# Shaping a nanobody against the β-strands of LptC

The surface covered by this nanobody lay toward the C-terminal end of *Saccharospirillum* LptC, a lipopolysaccharide export protein. It consisted mostly of β-strands and offered backbone groups for hydrogen bonding, a patch of hydrophobic side chains and several polar neighbours. All structures and changes in binding described here were computed, with nothing measured at the bench.

Target sequence: MAIWSRRLLWAAALGVLAWVIWWQPVDRERLTTDRLDLPENPPDLYIQQLNQTRFDETGQPVMRTRADTLAYYEADEESLITEPVVNLLNDDPNRSDWRIVSRTATLYNNGDTLFEQDVVVREQTNDMPSVLETEWLKVEQDGAFATTPRPVKLTQGPQIATGVGMDAVLAGDDPVITLKSEVAIRYEADSP

Starting nanobody: EVQLVESGGGLVQAGGSLRLSCAASGSFFRDGSTRWYRQAPGKQRELVASIFSGGITIYVDSVKGRFTISRDNAENTLYLQMNSLKPEDTAVYYCWDLVDDDRYKEYWGQGTQVTVSS

Here is the predicted structure of the unmutated complex.
Amino acid sequence: MAIWSRRLLWAAALGVLAWVIWWQPVDRERLTTDRLDLPENPPDLYIQQLNQTRFDETGQPVMRTRADTLAYYEADEESLITEPVVNLLNDDPNRSDWRIVSRTATLYNNGDTLFEQDVVVREQTNDMPSVLETEWLKVEQDGAFATTPRPVKLTQGPQIATGVGMDAVLAGDDPVITLKSEVAIRYEADSP
Amino acid sequence: EVQLVESGGGLVQAGGSLRLSCAASGSFFRDGSTRWYRQAPGKQRELVASIFSGGITIYVDSVKGRFTISRDNAENTLYLQMNSLKPEDTAVYYCWDLVDDDRYKEYWGQGTQVTVSS
């Protein structure tokens, strides 16, 4: 007797899921055919107004991504992202969250992300936030490592560090930064 | 008068390790702009490492993975752990601090000699 009532519950749940899936295909078709200005190499998946949250294995949010568009190309297994805003979240109250913005980003199949054009990485704190600026930044190893061959500028309050090329190890408690060449650190005392 | 005093230098064989210390009197190491520099004979003084108040550490490429800068605020001491030393690390090592008084003065230690033999 209890078994047949459980089968009815599962049948109803499957019916609701099928109805939800069936309801949405019409909107997807209209979106892809009528309102997209597809380039000569159209994507296999196209998302507008991306808003995504990634969680770790304990269920804590570790990253939130917003973007204007995401275009996935199955042949390359790459996604092209426009106007990304990436928030790197930290559950440790002694560590800051970080925000990465740029004009574009490429998400590779191994999870690496390349940010390009007006790249700004900003510490989310009210007290003299650290700000990194560059034109090219690749984030690897699930966010544990970042690198660029391009000029970089790191600021915190009146302190400025510059160099050409940078590696950043982000896995530990505090970032460890290596500047590769043309390294200068200065203090701008006349910049109140 | 003693302001910043380096110690821990010496002669070591290539591949060896040294730990430099920079002890300060007074209100040194208060901000996040404390640094180690070095000067090899006949060369300009160059940055080796810096540590910010938030704990961010910055290194030049030539010491990446081999040197570690750290700070003990309770003992008012700056450290440089140098591992896998090479003959090209031979230099006088200086600690540096920017003291936030009425003028933001730079202060240098006297230097400690590090010599790495092959």

Residues were numbered sequentially along each chain, without an antibody numbering scheme. In the starting model, binder residues T57, Y59 and D61 paired backbone to backbone with target P175, I177 and L179, much like an added strand. The binder's R35 and L47 rested against target I185, while L98 and Y104 of CDR3 met target Y187.

Each step began from the best design so far, called the template, and was judged against it. All replacements were in the binder.

## Step 1: G32→L + I56→L + Y59→F

G32 in CDR1 only grazed target Q159. In CDR2, I56 lay against target P175 and Y59 against target V176. Once these replacements were made, predicted recognition of the target improved, and the variant became the template.

L32 reached target Y187, L56 shifted to target I177, and F59 preserved the tyrosine's packing and backbone bonds. Binder S53 gained a backbone hydrogen bond to target Q159, while F52 lost target L154 and T57 lost its bond to target P175. A leucine covering an aromatic ring plausibly helped, but the three contributions could not be separated here.

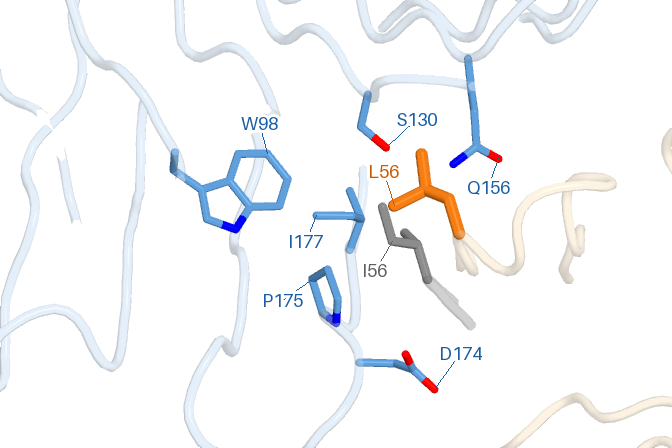
I56→L is shown near target Q156, P175 and I177, with the old side chain gray, the new one orange and target residues blue. Here and below, any dashes link polar atoms that lie close in one sampled model; the text goes by what most predictions agree on, which may be fewer bonds.

## Step 2: S50→N

S50 in CDR2 made only glancing contact with target I185. Compared with the template, S50→N came out about equivalent in predicted binding and was not kept.

N50 settled against target I185 and binder L32 gained target P158, but hydrogen bonds from binder R35 to target I185 and from binder S53 to target Q159 disappeared. The gains and losses may have cancelled.

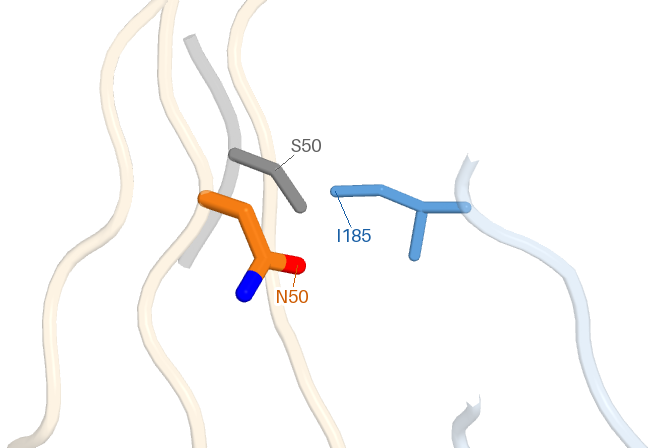
S50→N is shown beside target I185.

## Step 3: S33→D

S33 in CDR1 rested against target Q159. With S33→D, the binder's modelled hold on the target tightened, and the replacement joined the template.

D33 merely brushed target Q159 and I185, so direct contacts did not explain the gain. Aspartate may have influenced the loop's shape or the local electrostatics.

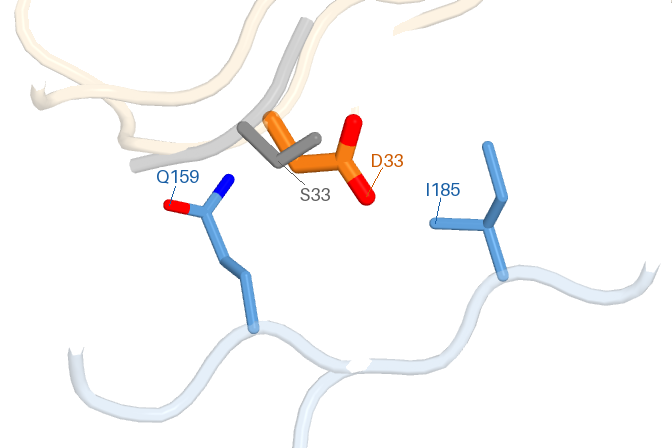
S33→D is shown with target Q159 and I185.

## Step 4: G54→N

G54 in CDR2 made a backbone hydrogen bond to target Q156. Asparagine here greatly weakened predicted binding, and the template was retained.

N54 bonded instead to target E123 and S130. Binder R35 and S53 also gained hydrogen bonds, but F52 lost its contact with target I185. The loop probably rearranged to accommodate a side chain. Because polar groups must give up water to bond with each other, the new bonds may have repaid little of that cost.

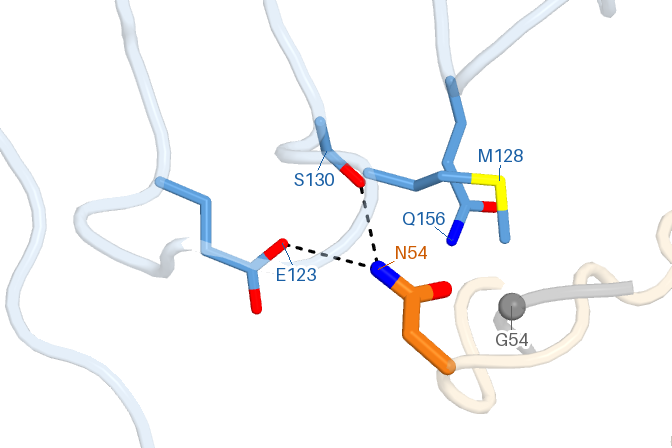
G54→N is shown among target E123, M128, S130 and Q156.

## Step 5: L56→R

L56 leaned on target Q156 and I177. Predicted affinity after L56→R stood far below that of the template, so leucine stayed.

The variant could not be placed reliably on the target, leaving its contacts unknown. A long, charged side chain was probably ill suited to this partly hydrophobic site.

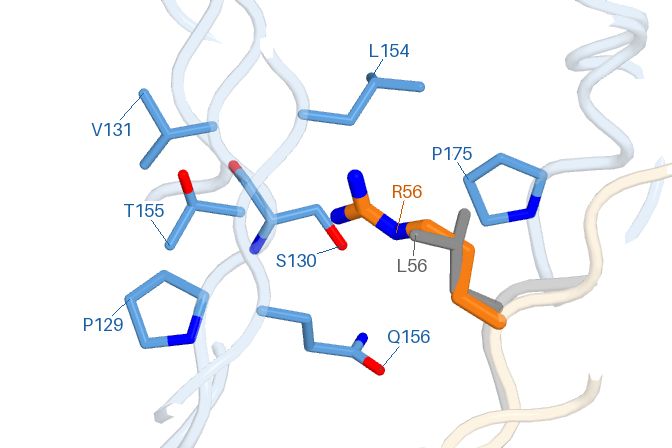
L56→R is overlaid on the template's pose near target L154, Q156 and P175.

## Step 6: L32→V + I58→D + L98→M

L32 and L98 both touched target Y187, while I58 in CDR2 sat against target L179 and I185. The binder carrying these replacements was a much weaker predicted hit than the template and was dropped.

No dependable complex emerged. Burying an aspartate against aliphatic side chains was a likely penalty, although either change beside target Y187 could have contributed.

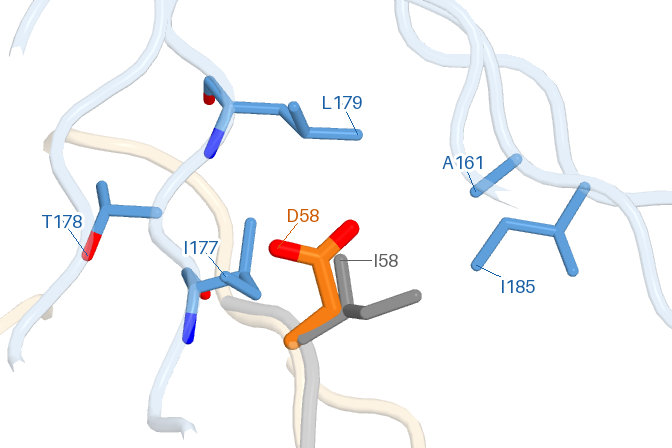
I58→D is overlaid on the template's pose near target I177, L179 and I185.

## Step 7: F52→L + G54→N + Y104→D

F52 in CDR2 spanned target Q156, Q159 and I185. G54 bonded to target Q156, and Y104 covered target Y187 and A189. When all three were replaced, computed recognition deteriorated sharply, and the template stood.

L52 retained only target Q156. N54 touched that glutamine and bonded to target S130, while D104 hydrogen-bonded to target Y187 but lost A189. Polar bonds apparently failed to make up for lost packing. G54→N had already been harmful alone, so the share of the other two remained unclear.

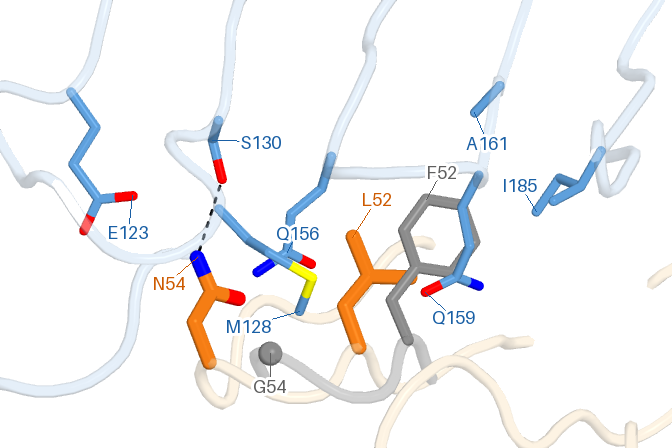
F52→L + G54→N is shown with target S130, Q156, Q159 and I185.

## Step 8: S50→E + G55→V + T57→Q

Within CDR2, S50 lightly touched target I185, G55 skimmed target Q156, and T57 paired with the backbone of target I177. Set against the template, this combination fared far worse in predicted binding and was discarded.

Its placement was too uncertain to assign contacts. A charge near target I185, or a branched residue in a glycine-rich turn, could have been responsible. Glutamine could still make backbone bonds, though it favours strands less than threonine does.

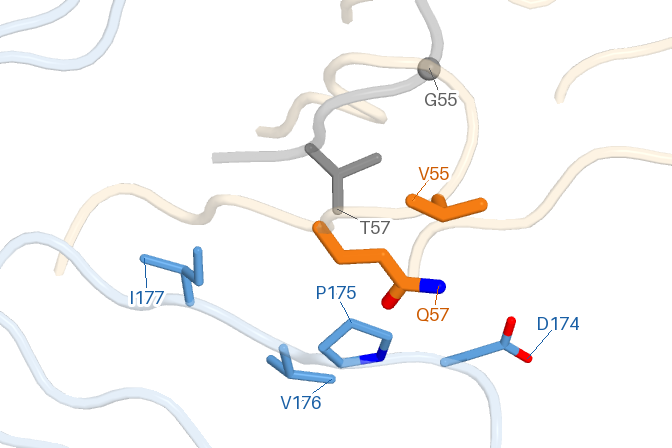
G55→V + T57→Q is shown alongside target D174, P175, V176 and I177.

## Step 9: F52→T

The ring of F52 lay across target Q156, Q159 and I185. With F52→T, the predicted hold loosened greatly, so phenylalanine remained.

The model gave no trustworthy binding position. Threonine, short and partly polar, probably could not bridge the surfaces that the ring had covered.

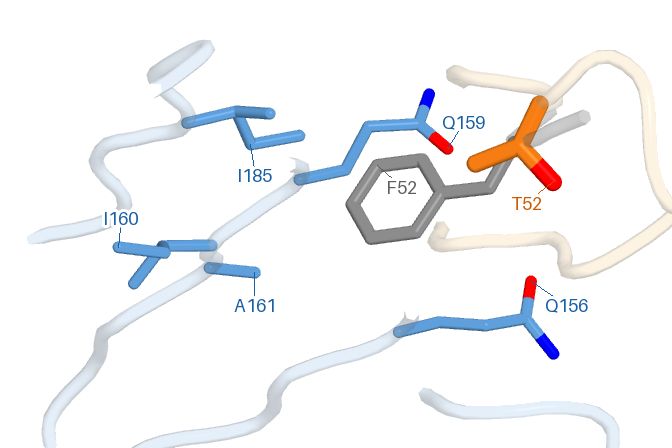
F52→T is overlaid on the template's pose near target Q156, Q159 and I185.

## Step 10: L32→F + F52→Y + G55→D

L32 touched target Y187 and made a backbone bond to target Q159. F52 contacted target Q156, Q159 and I185, while G55 grazed Q156. Together the replacements severely weakened modelled binding, and none was kept.

Their contacts could not be established. Crowding at position 32, a buried hydroxyl at 52 and lost flexibility at 55 were all possible causes.

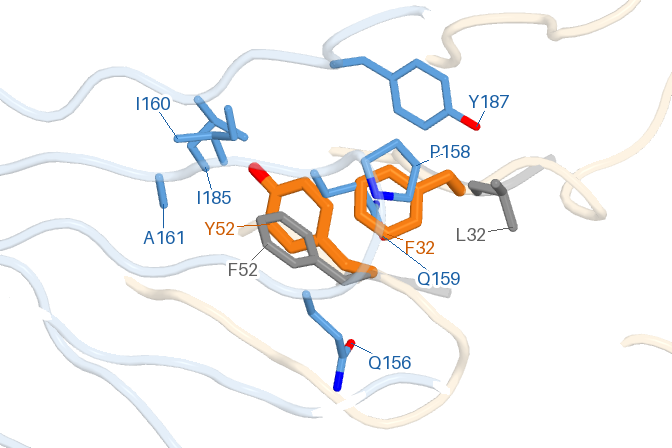
L32→F + F52→Y is overlaid on the template's pose near target Q159, I185 and Y187.

## Step 11: D33→F + G55→L + L98→R

D33 lay at the fringe of target Q159 and I185, G55 scarcely met target Q156, and L98 pressed against target Y187. Expected affinity after these replacements fell far below that of the template, which was retained.

No reliable arrangement was found. Two small residues had become bulky and a hydrophobic contact had acquired a charge, any of which might have disrupted the fit.

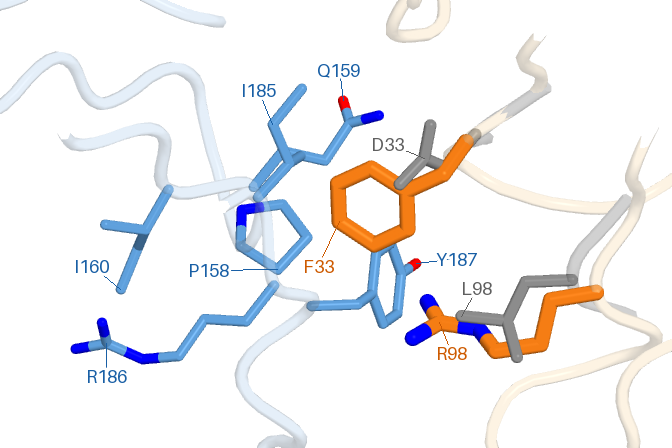
D33→F + L98→R is overlaid on the template's pose near target Q159, R186 and Y187.

## Step 12: F52→H

F52 presented a nonpolar ring to target Q156, Q159 and I185. The binder with F52→H was a weaker predicted hit than the template and was set aside.

The nanobody adopted a different pose, with H52 against target K180. This suggested that the smaller, more polar ring did not support the original arrangement.

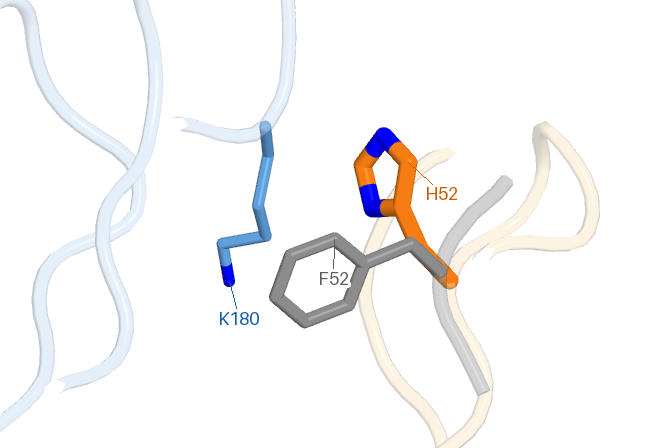
F52→H is shown beside target K180, with the template laid onto the variant's pose.

## Step 13: F52→L

Leucine now replaced F52, the partner of target Q156, Q159 and I185, without accompanying changes. Once this replacement was made, predicted recognition deteriorated steeply, and the template again stayed.

L52 touched only target Q159. Hydrophobicity alone therefore seemed insufficient, and the reach and flat face of phenylalanine probably mattered too.

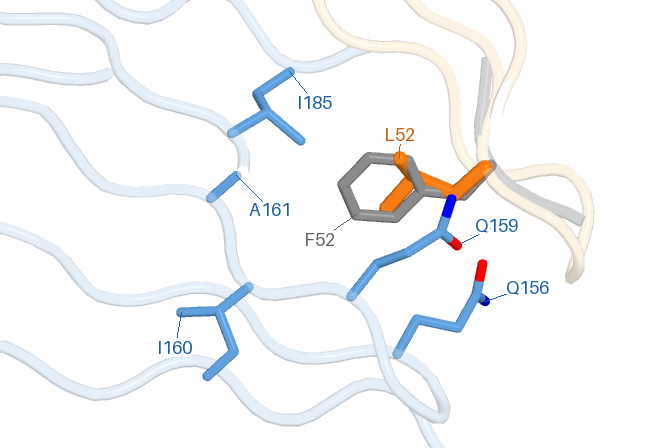
F52→L is shown with target Q156, Q159 and I185.

## Step 14: L56→I

L56, which contacted target Q156 and I177, was returned to its starting identity. Relative to the template, L56→I was better in predicted binding and was carried forward.

I56 nestled against target L154 and P175. Binder T57 recovered its backbone bond to target P175, and V60 regained target V183. The β-branched isoleucine may have favoured the extended backbone needed for strand pairing. The leucine introduced in step 1 had thus probably been carried along by one or both of its companions.

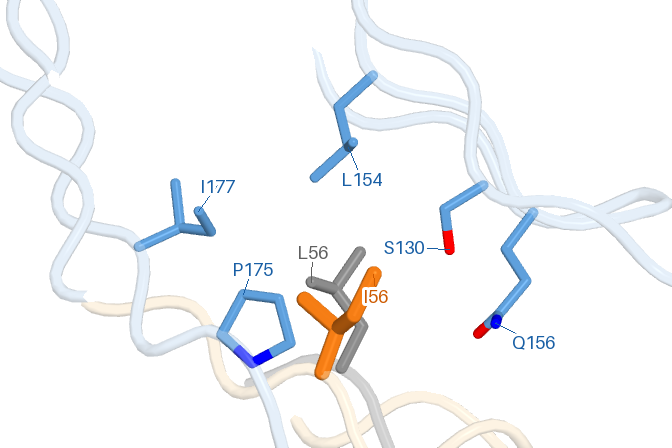
L56→I is shown among target L154, Q156, P175 and I177.

## Step 15: L32→G + I51→F + F52→Y

In the new template, L32 met target Y187 and Q159, I51 in CDR2 just reached Q159, and F52 lay on target Q159 and I185. With these replacements, the computed hold loosened drastically, and they were not adopted.

The bound geometry remained uncertain. Glycine removed the side chain that had covered target Y187, while the larger residues may have distorted CDR2. Tyrosine at 52 was never tested alone, so its own effect stayed unresolved.

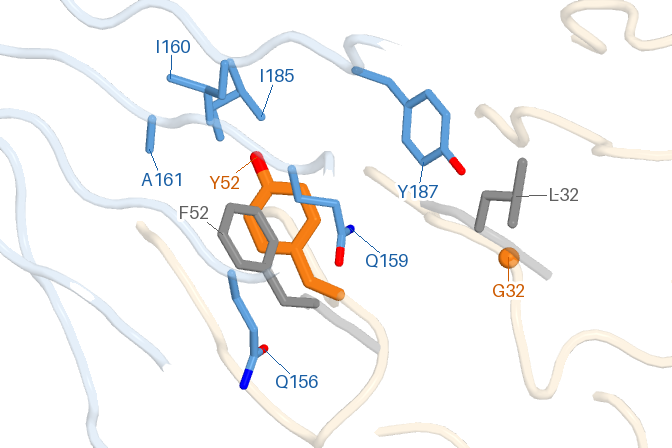
L32→G + F52→Y is overlaid on the template's pose near target Q159, I185 and Y187.

## Step 16: L32→F + F52→T + G54→Y

L32 rested on target Y187, F52 covered target Q159 and I185, and G54 bonded to target Q156. These replacements greatly weakened predicted binding, leaving the template unchanged.

No contacts could be assigned with confidence. F52→T had been damaging alone in an earlier template and might have sufficed, although the two added rings could also have crowded the loops.

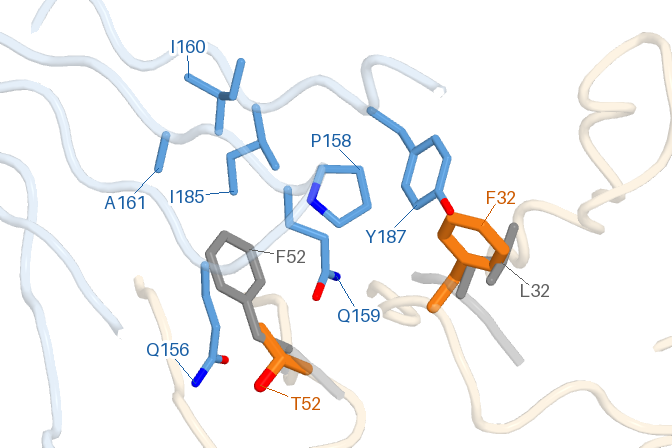
L32→F + F52→T is overlaid on the template's pose near target Q156, Q159, I185 and Y187.

## The resulting design

The best design came from step 14 and differed from the start by G32→L + S33→D + Y59→F. Its predicted binding was far better than that of the starting nanobody, and its interface was modelled with confidence.

Final nanobody: EVQLVESGGGLVQAGGSLRLSCAASGSFFRDLDTRWYRQAPGKQRELVASIFSGGITIFVDSVKGRFTISRDNAENTLYLQMNSLKPEDTAVYYCWDLVDDDRYKEYWGQGTQVTVSS

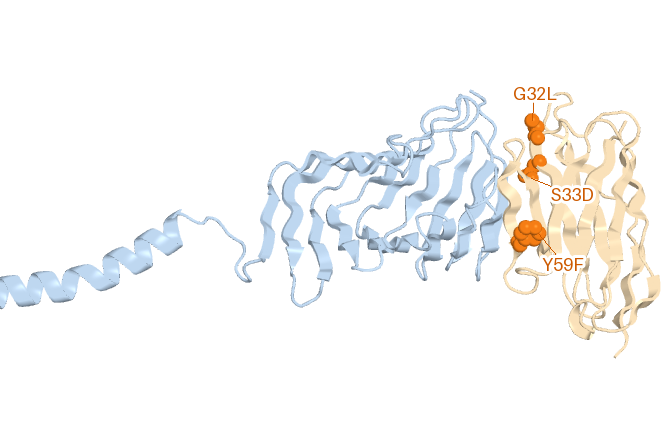
The final complex is shown with the target pale blue, the binder pale orange and side chains that differ from the start as orange spheres.

## What this target wanted from a binder

The predictions favoured an extended binder segment whose positions 57, 59 and 61 paired with the backbone of target P175, I177 and L179. Hydrophobic side chains accompanied this pairing: isoleucine, preferred to leucine, at 56, I58 against target L154, L179 and I185, and F59 against target V176. Binder K64 added a salt bridge to target D167, though it was never varied.

The clearest preference was for phenylalanine at binder position 52, against target Q159 and I185, where threonine, histidine and leucine each lowered predicted affinity. Glycine was favoured over asparagine at 54, and aspartate over serine at 33. Binder L32, L98 and Y104 gave target Y187 aliphatic and aromatic partners, although their separate contributions were not isolated.

The predictions argued against shrinking F52, placing arginine at 56, or trading hydrophobic packing for extra hydrogen bonds. More tentatively, since the evidence came only from combined replacements, they disfavoured charges at binder positions 58 and 98 and the loss of glycine at 55.